User: The target is the cyclin-dependent kinases regulatory subunit: MSRQPRLLSSSERARLEEFQEAIHYSTRYSDDTFEYRHVMLPKNMLKAIPRDYFNSETGTLRILLEEEWRGLGITQSLGWEHYETHAPEPHILLFKRNK

The starting minibinder is: QNYPLLTQAEIIKILLDLSKEKIKVEDVDGKGFIEVDIGKMKDDIPKAMLSHQTKNIANITLYHDGYSYILSFERQKDGSWKLVHALRLKIN

Computed backbone of the complex, before any changes:
Amino acid sequence: MSRQPRLLSSSERARLEEFQEAIHYSTRYSDDTFEYRHVMLPKNMLKAIPRDYFNSETGTLRILLEEEWRGLGITQSLGWEHYETHAPEPHILLFKRNK
Amino acid sequence: QNYPLLTQAEIIKILLDLSKEKIKVEDVDGKGFIEVDIGKMKDDIPKAMLSHQTKNIANITLYHDGYSYILSFERQKDGSWKLVHALRLKIN
């Protein structure tokens, strides 16, 4: 049973629009099972992301559902799953996809 | 989970082995790839951290000279770790 996404309001999305072109997508790497990619948000974008998208104990983004990270403006093909946060740089999201 | 995480001693050993050759690093801020000599970062190697690990992938973060280097390694059949991806980005 999947969790229900916390969708952004129109005003929340409007505040995030200015950052979309600055999102950086790394090249991919893989193991035998998965492809991997890092997505780097502009650091100032974190201030515009709603607080309930963060893990309050770590200060990093929580694991986001597809509708949630697409709502932030991250654009990538189907099958990518946000699977881990990068604790040292909270603006980096780790994605994986089945090969 | 059911796999042991890399210890600090293991991380240092991996990075010292990596320091024997220059590596190709994706430069987020500079567009494209650069060649990097981890051996010039010896004072920072003991401060490196395991930022993420799966059974087969370990991500090790190393800070040097205002950059964050994220080094991704794949576990090999013999238990060693091979660099499969490296990137850097400015800290701020």
């Amino acid at each position: 049973m999947s969790r229900q996404p916390r969708l952004l309001s129109s005003s929340e999305r409007a505040r995030l629009e200015e950052f979309q072109e600055a999102i950086h997508y790394s090249t991919r790497y893989s193991d035998d099972t998965f492809e991997y990619r890092h997505v780097m948000l502009p650091k100032n974008m974190l201030k515009a992301i709603p607080r309930d998208y963060f893990n309050s104990e770590t200060g990093t983004l929580r694991i986001l559902l597809e509708e949630e990270w697409r709502g932030l403006g991250i654009t990538q093909s189907l099958g990518w799953e946000h699977y881990e946060t990068h604790a040292p740089e909270p603006h980096i999201l780790l994605f994986k996809r089945n090969k | 989970q059911n796999y042991p995480l890399l210890t600090q001693a293991e991380i240092i050993k991996i990075l010292l082995d990596l320091s024997k050759e220059k590596i190709k690093v994706e430069d987020v801020d500079g567009k494209g790839f650069i060649e990097v000599d981890i051996g010039k970062m010896k004072d920072d190697i003991p401060k490196a951290m395991l930022s993420h690990q799966t059974k087969n992938i370990a991500n090790i973060t190393l800070y040097h000279d205002g950059y964050s280097y994220i080094l991704s390694f794949e576990r090999q059949k013999d238990g060693s770790w091979k660099l499969v991806h490296a990137l850097r980005l400015k800290i701020n």

Reply: Every structure and binding verdict here is predicted from a modeled interface, not measured.

User: Binder Ile70 rests on target His86, while binder His85 hydrogen-bonds to target Thr27 and touches Tyr29. With Ile70 to Leu and His85 to Ile, is predicted binding tightened or loosened?

Reply: Greatly loosened, by the look of it, with no reliable bound arrangement. Losing histidine's hydrogen bond may contribute. The start remains the running best.

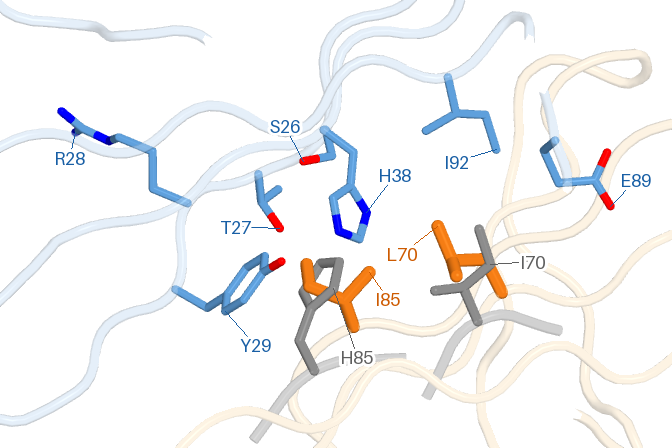
Ile70 to Leu and His85 to Ile near target Thr27, Tyr29 and His38, with old side chains gray, new ones orange and target residues blue. Dashes in these pictures mark polar contacts in a single prediction; the description keeps to bonds found in a majority of the models.

User: Binder Tyr63 hydrogen-bonds to target Glu89, and binder Glu74 touches target Asp31 near Asp32. Would Tyr63 to Arg and Glu74 to Lys be worth keeping?

Reply: Yes, predicted binding improves, making this the running best. Arg63 forms a salt bridge with target Glu89, and Lys74 with target Asp32. Complementing these acids and removing a repulsion probably helps, though neither mutation is tested alone.

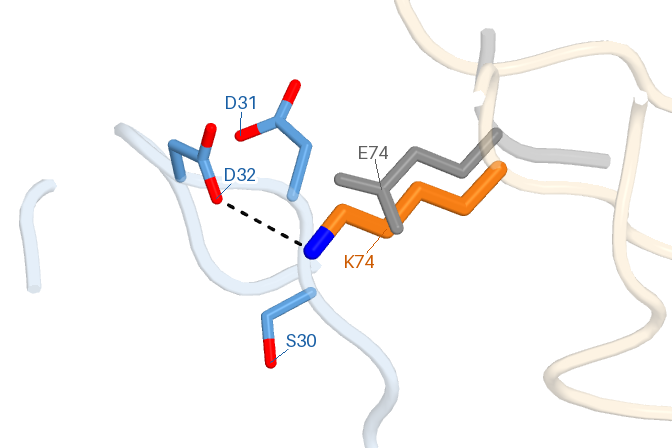
Glu74 to Lys beside target Asp31 and Asp32.

User: Binder Glu26 hydrogen-bonds to target His24 and Thr27, and binder Val28 contacts target His24 and Met40. Do Glu26 to Leu and Val28 to Leu improve affinity?

Reply: No, predicted affinity drops sharply, and no convincing complex forms. Leucine cannot replace glutamate's hydrogen bonds and may crowd position 28.

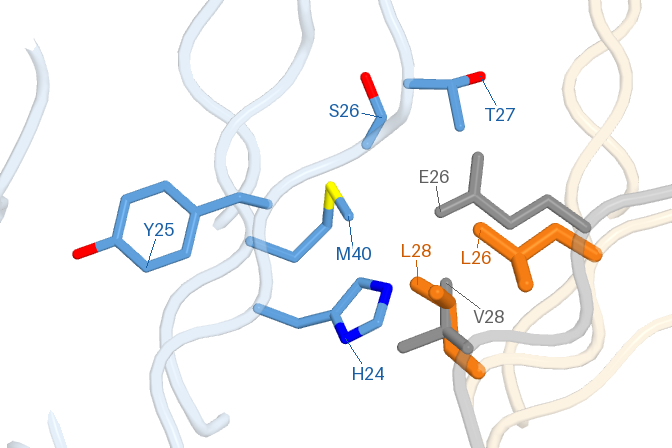
Glu26 to Leu and Val28 to Leu near target His24, Thr27 and Met40.

User: Binder Asn59 grazes target Tyr29, His38 and Leu94. Would Asn59 to Tyr, with Val28 to Gln beside target Met40, be expected to raise or lower binding?

Reply: Lower it greatly, most likely. The binder's placement becomes uncertain. Tyrosine may be too bulky, or glutamine too polar.

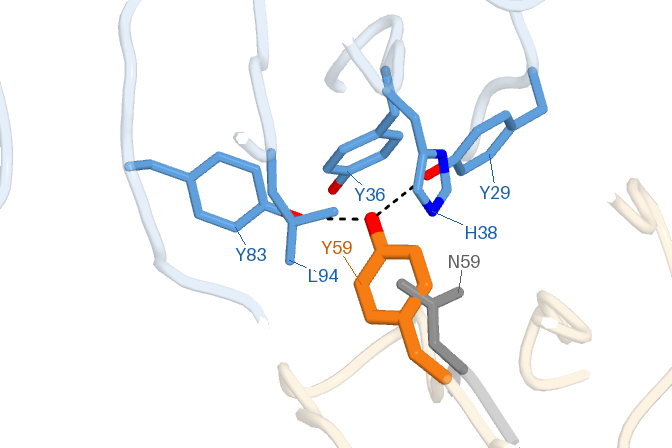
Asn59 to Tyr among target Tyr29, His38 and Leu94.

User: Binder Leu87 lies against target His38, and binder Glu26 bonds to target His24 and Thr27. With Glu26 to Met and Leu87 to Lys, is binding tightened or loosened?

Reply: Much loosened in the prediction, which finds no dependable fit. Lost hydrogen bonds or a partly buried charge could be responsible.

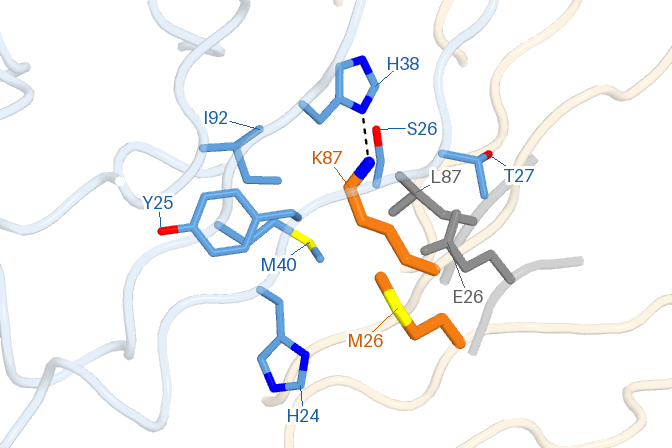
Glu26 to Met and Leu87 to Lys near target Thr27 and His38.

User: Binder Ser51 touches target Pro88, and binder His85 engages target Thr27 and Tyr29. Would Ser51 to Thr and His85 to Glu be worth keeping?

Reply: No, predicted binding declines steeply, leaving no trustworthy contacts. Glutamate may poorly replace a ring that both packs and hydrogen-bonds.

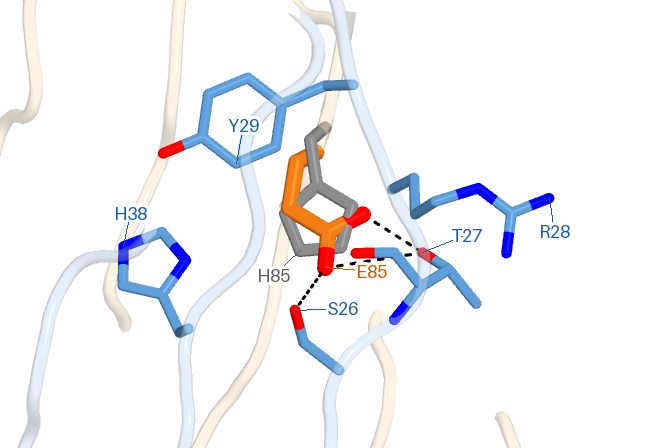
His85 to Glu beside target Thr27 and Tyr29.

User: Binder Ile57 nestles against target Tyr29, Asp31 and Tyr36. Does Ile57 to Leu, with Glu26 to His at the contact with target Thr27, improve affinity?

Reply: No, predicted affinity drops heavily, and the docking is unresolved. Leucine's different branching may fit badly, or histidine may disrupt the hydrogen bonding.

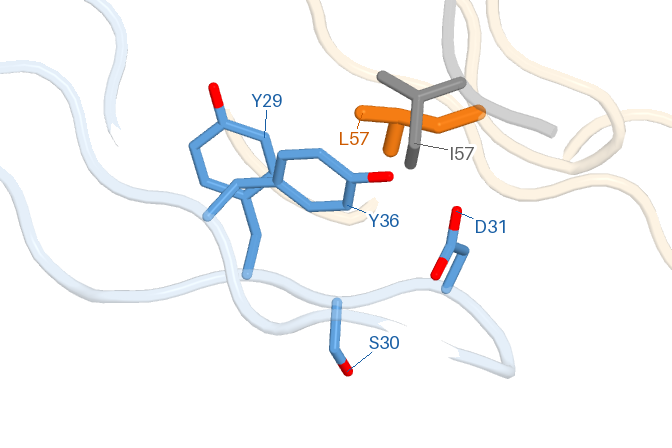
Ile57 to Leu beside target Tyr29, Asp31 and Tyr36.

User: Binder Glu26 and Phe33 both contact target Thr27. Relative to the running best, would Glu26 to His and Phe33 to Ile be expected to raise or lower binding?

Reply: Lower it substantially, most likely. His26 touches target Thr27 without hydrogen bonds, Ile33 makes no lasting contact, and binder His85 loses its bond to Thr27's backbone. This polar network seems important.

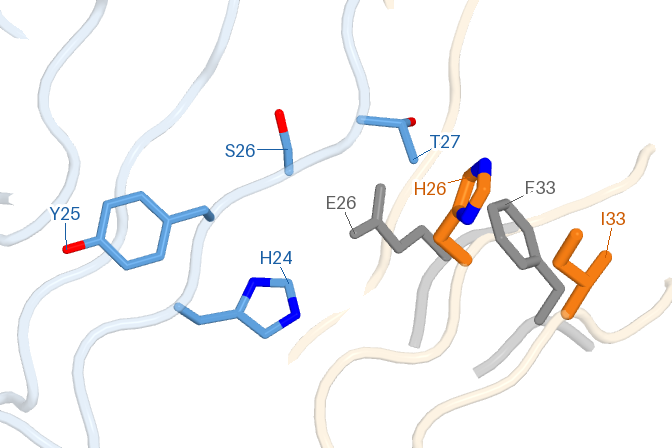
Glu26 to His and Phe33 to Ile near target His24 and Thr27.

User: Binder Leu87 meets target His38, and binder Asn92 brushes target Lys43. With Leu87 to Phe and Asn92 to Arg, is predicted binding tightened or loosened?

Reply: Greatly loosened, apparently. Arg92 stays peripheral and Phe87 additionally reaches target Ile92, but binder His85 loses its bond to target Thr27's backbone. The larger ring may displace that binder strand.

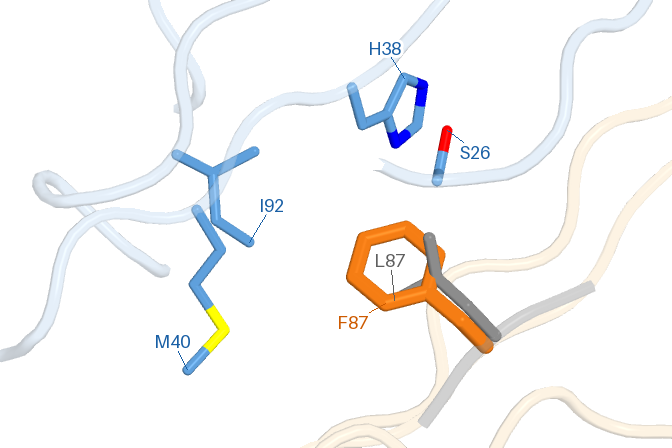
Leu87 to Phe near target His38, Met40 and Ile92.

User: Binder Leu62 has no regular target contact, and binder Ile70 only skims target His38, Glu89 and Ile92. Would Leu62 to Ile and Ile70 to Leu be worth keeping?

Reply: Yes, predicted binding improves, and this becomes the running best. Leu70 packs against target His38, His86 and Ile92. Binder Ser51 and Thr61 gain hydrogen bonds to target His86, and Thr61 meets target Pro88. Leucine's shape probably fits better, suggesting that the first mutant suffers from losing His85.

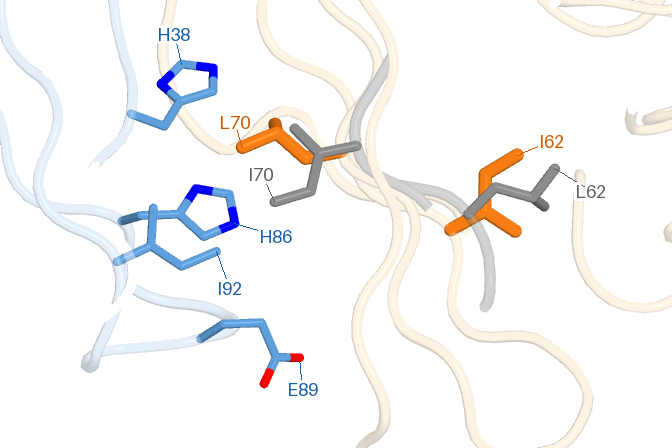
Leu62 to Ile and Ile70 to Leu, with target His38, His86 and Ile92.

User: Binder Leu70 now fills that patch, and binder Lys74 pairs with target Asp32. Do Leu70 to Ile and Lys74 to Arg improve affinity?

Reply: No, predicted affinity drops sharply. Arg74 keeps the salt bridge and adds a bond to target Ser30's backbone, but Ile70 retains only target His86, and the new contacts of binder Ser51 and Thr61 vanish. Poorer packing seems the likelier cause.

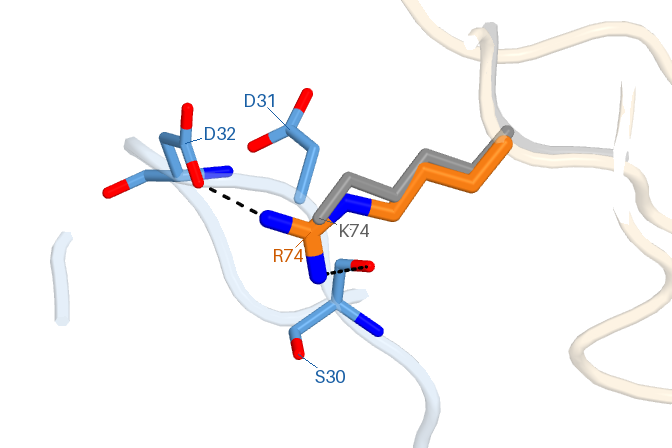
Lys74 to Arg beside target Ser30, Asp31 and Asp32.

User: Binder Asn56 touches target Asp31, and binder Leu87 contacts target His38 and Met40. Would Asn56 to Asp and Leu87 to Lys be expected to raise or lower binding?

Reply: Lower it severely, most likely, with no credible complex. Aspartate may repel target Asp31, and lysine may spoil hydrophobic packing.

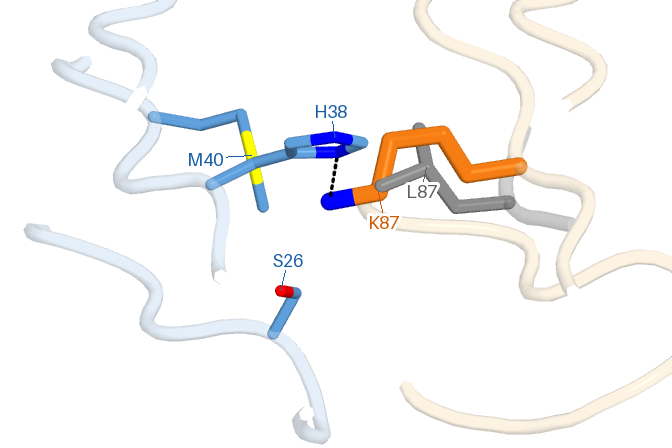
Leu87 to Lys beside target His38 and Met40.

User: Binder Ile11, in the helix, lacks steady target contact, while binder Leu89 touches target His91 and Ile92. With Ile11 to Val and Leu89 to Val, is predicted binding tightened or loosened?

Reply: Tightened, by the look of it, giving a new running best. Val89 keeps only target Ile92, binder Arg63 gains packing against target Pro88, and binder Ser51 loses its hydrogen bond. These contacts don't clearly explain the gain.

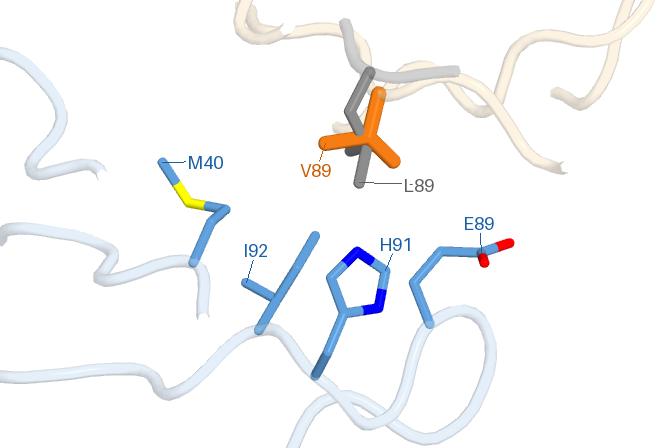
Leu89 to Val near target His91 and Ile92.

User: Binder Glu10 has no consistent target partner, and binder Lys90 makes a backbone hydrogen bond to target Lys43. Would Glu10 to Asp and Lys90 to Leu be worth keeping?

Reply: Not especially; predicted binding barely changes, so the running best stands. Leu90 merely brushes target Lys43, and binder Arg63 loses its packing against target Pro88, suggesting both contacts are minor.

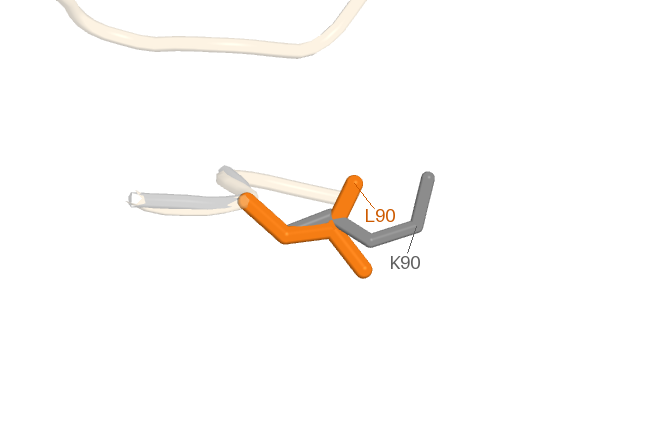
Lys90 to Leu, with no target residue close enough to draw.

User: Binder Arg63 engages target Pro88 and Glu89, and binder Leu70 contacts target His38 and His86. Do Arg63 to Tyr and Leu70 to Ile improve affinity?

Reply: No, predicted affinity falls steeply. Tyr63 makes no lasting contact, Ile70 loses target His38, and binder Ser72 and His85 each lose a hydrogen bond. The missing salt bridge and packing may both matter.

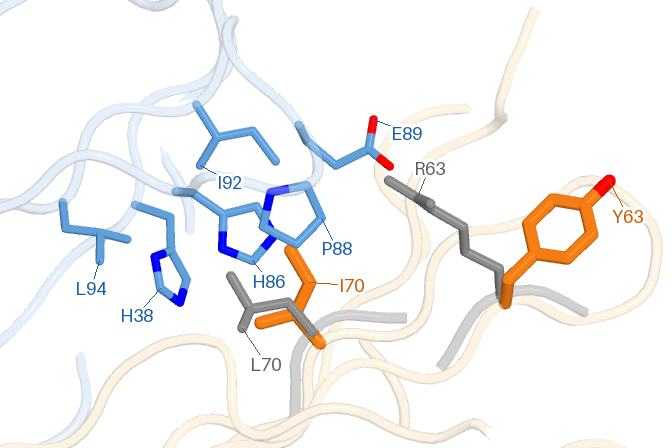
Arg63 to Tyr and Leu70 to Ile near target His38, His86 and Glu89.

User: Binder His85 holds target Thr27 and Tyr29, and binder Leu87 meets target His38 and Met40. Would His85 to Glu and Leu87 to Ile be expected to raise or lower binding?

Reply: Lower it greatly, most likely, with no settled arrangement. Every mutant replacing His85 behaves this way, which implicates that loss, though Ile87 may contribute.

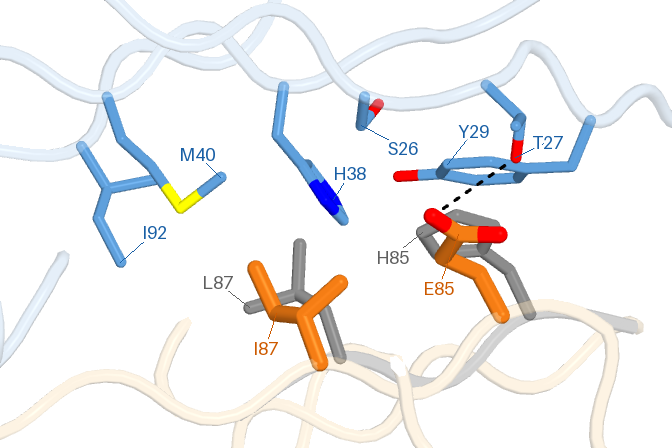
His85 to Glu and Leu87 to Ile near target Thr27, Tyr29 and His38.

User: Which design is best overall, and what does this target want?

Reply: The best is predicted to bind far better than the start. It carries Ile11 to Val, Leu62 to Ile, Tyr63 to Arg, Ile70 to Leu, Glu74 to Lys and Leu89 to Val: QNYPLLTQAEVIKILLDLSKEKIKVEDVDGKGFIEVDIGKMKDDIPKAMLSHQTKNIANITIRHDGYSYLLSFKRQKDGSWKLVHALRVKIN

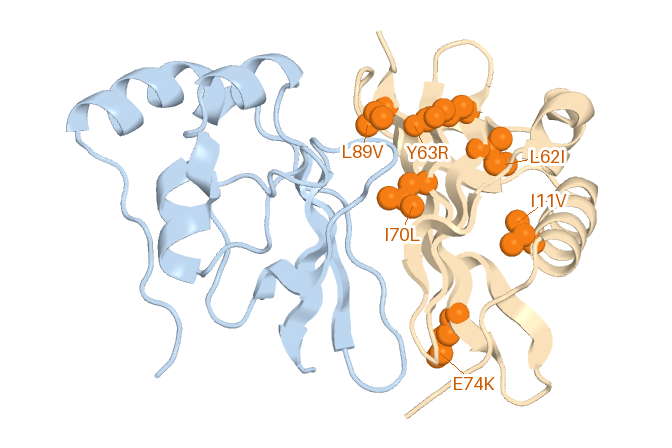
The final complex, with the target pale blue, the binder pale orange and mutated side chains as orange spheres.

Because the mutations come in pairs, individual preferences are inferred. The predictions favor positive binder residues, Arg63 and Lys74, opposite target Glu89 and Asp32. They favor hydrogen bonding from binder Glu26 and His85 around target Thr27. They also favor well-fitted aliphatic side chains: binder Leu70 and Leu87 around target His38, binder Val28 against target Met40, and binder Ile57 against target Tyr29 and Tyr36.

On the binder, they argue against replacing Glu26 or His85, putting charge or aromatic bulk at 87, adding an acid near target Asp31 and Asp32, or treating leucine and isoleucine as interchangeable.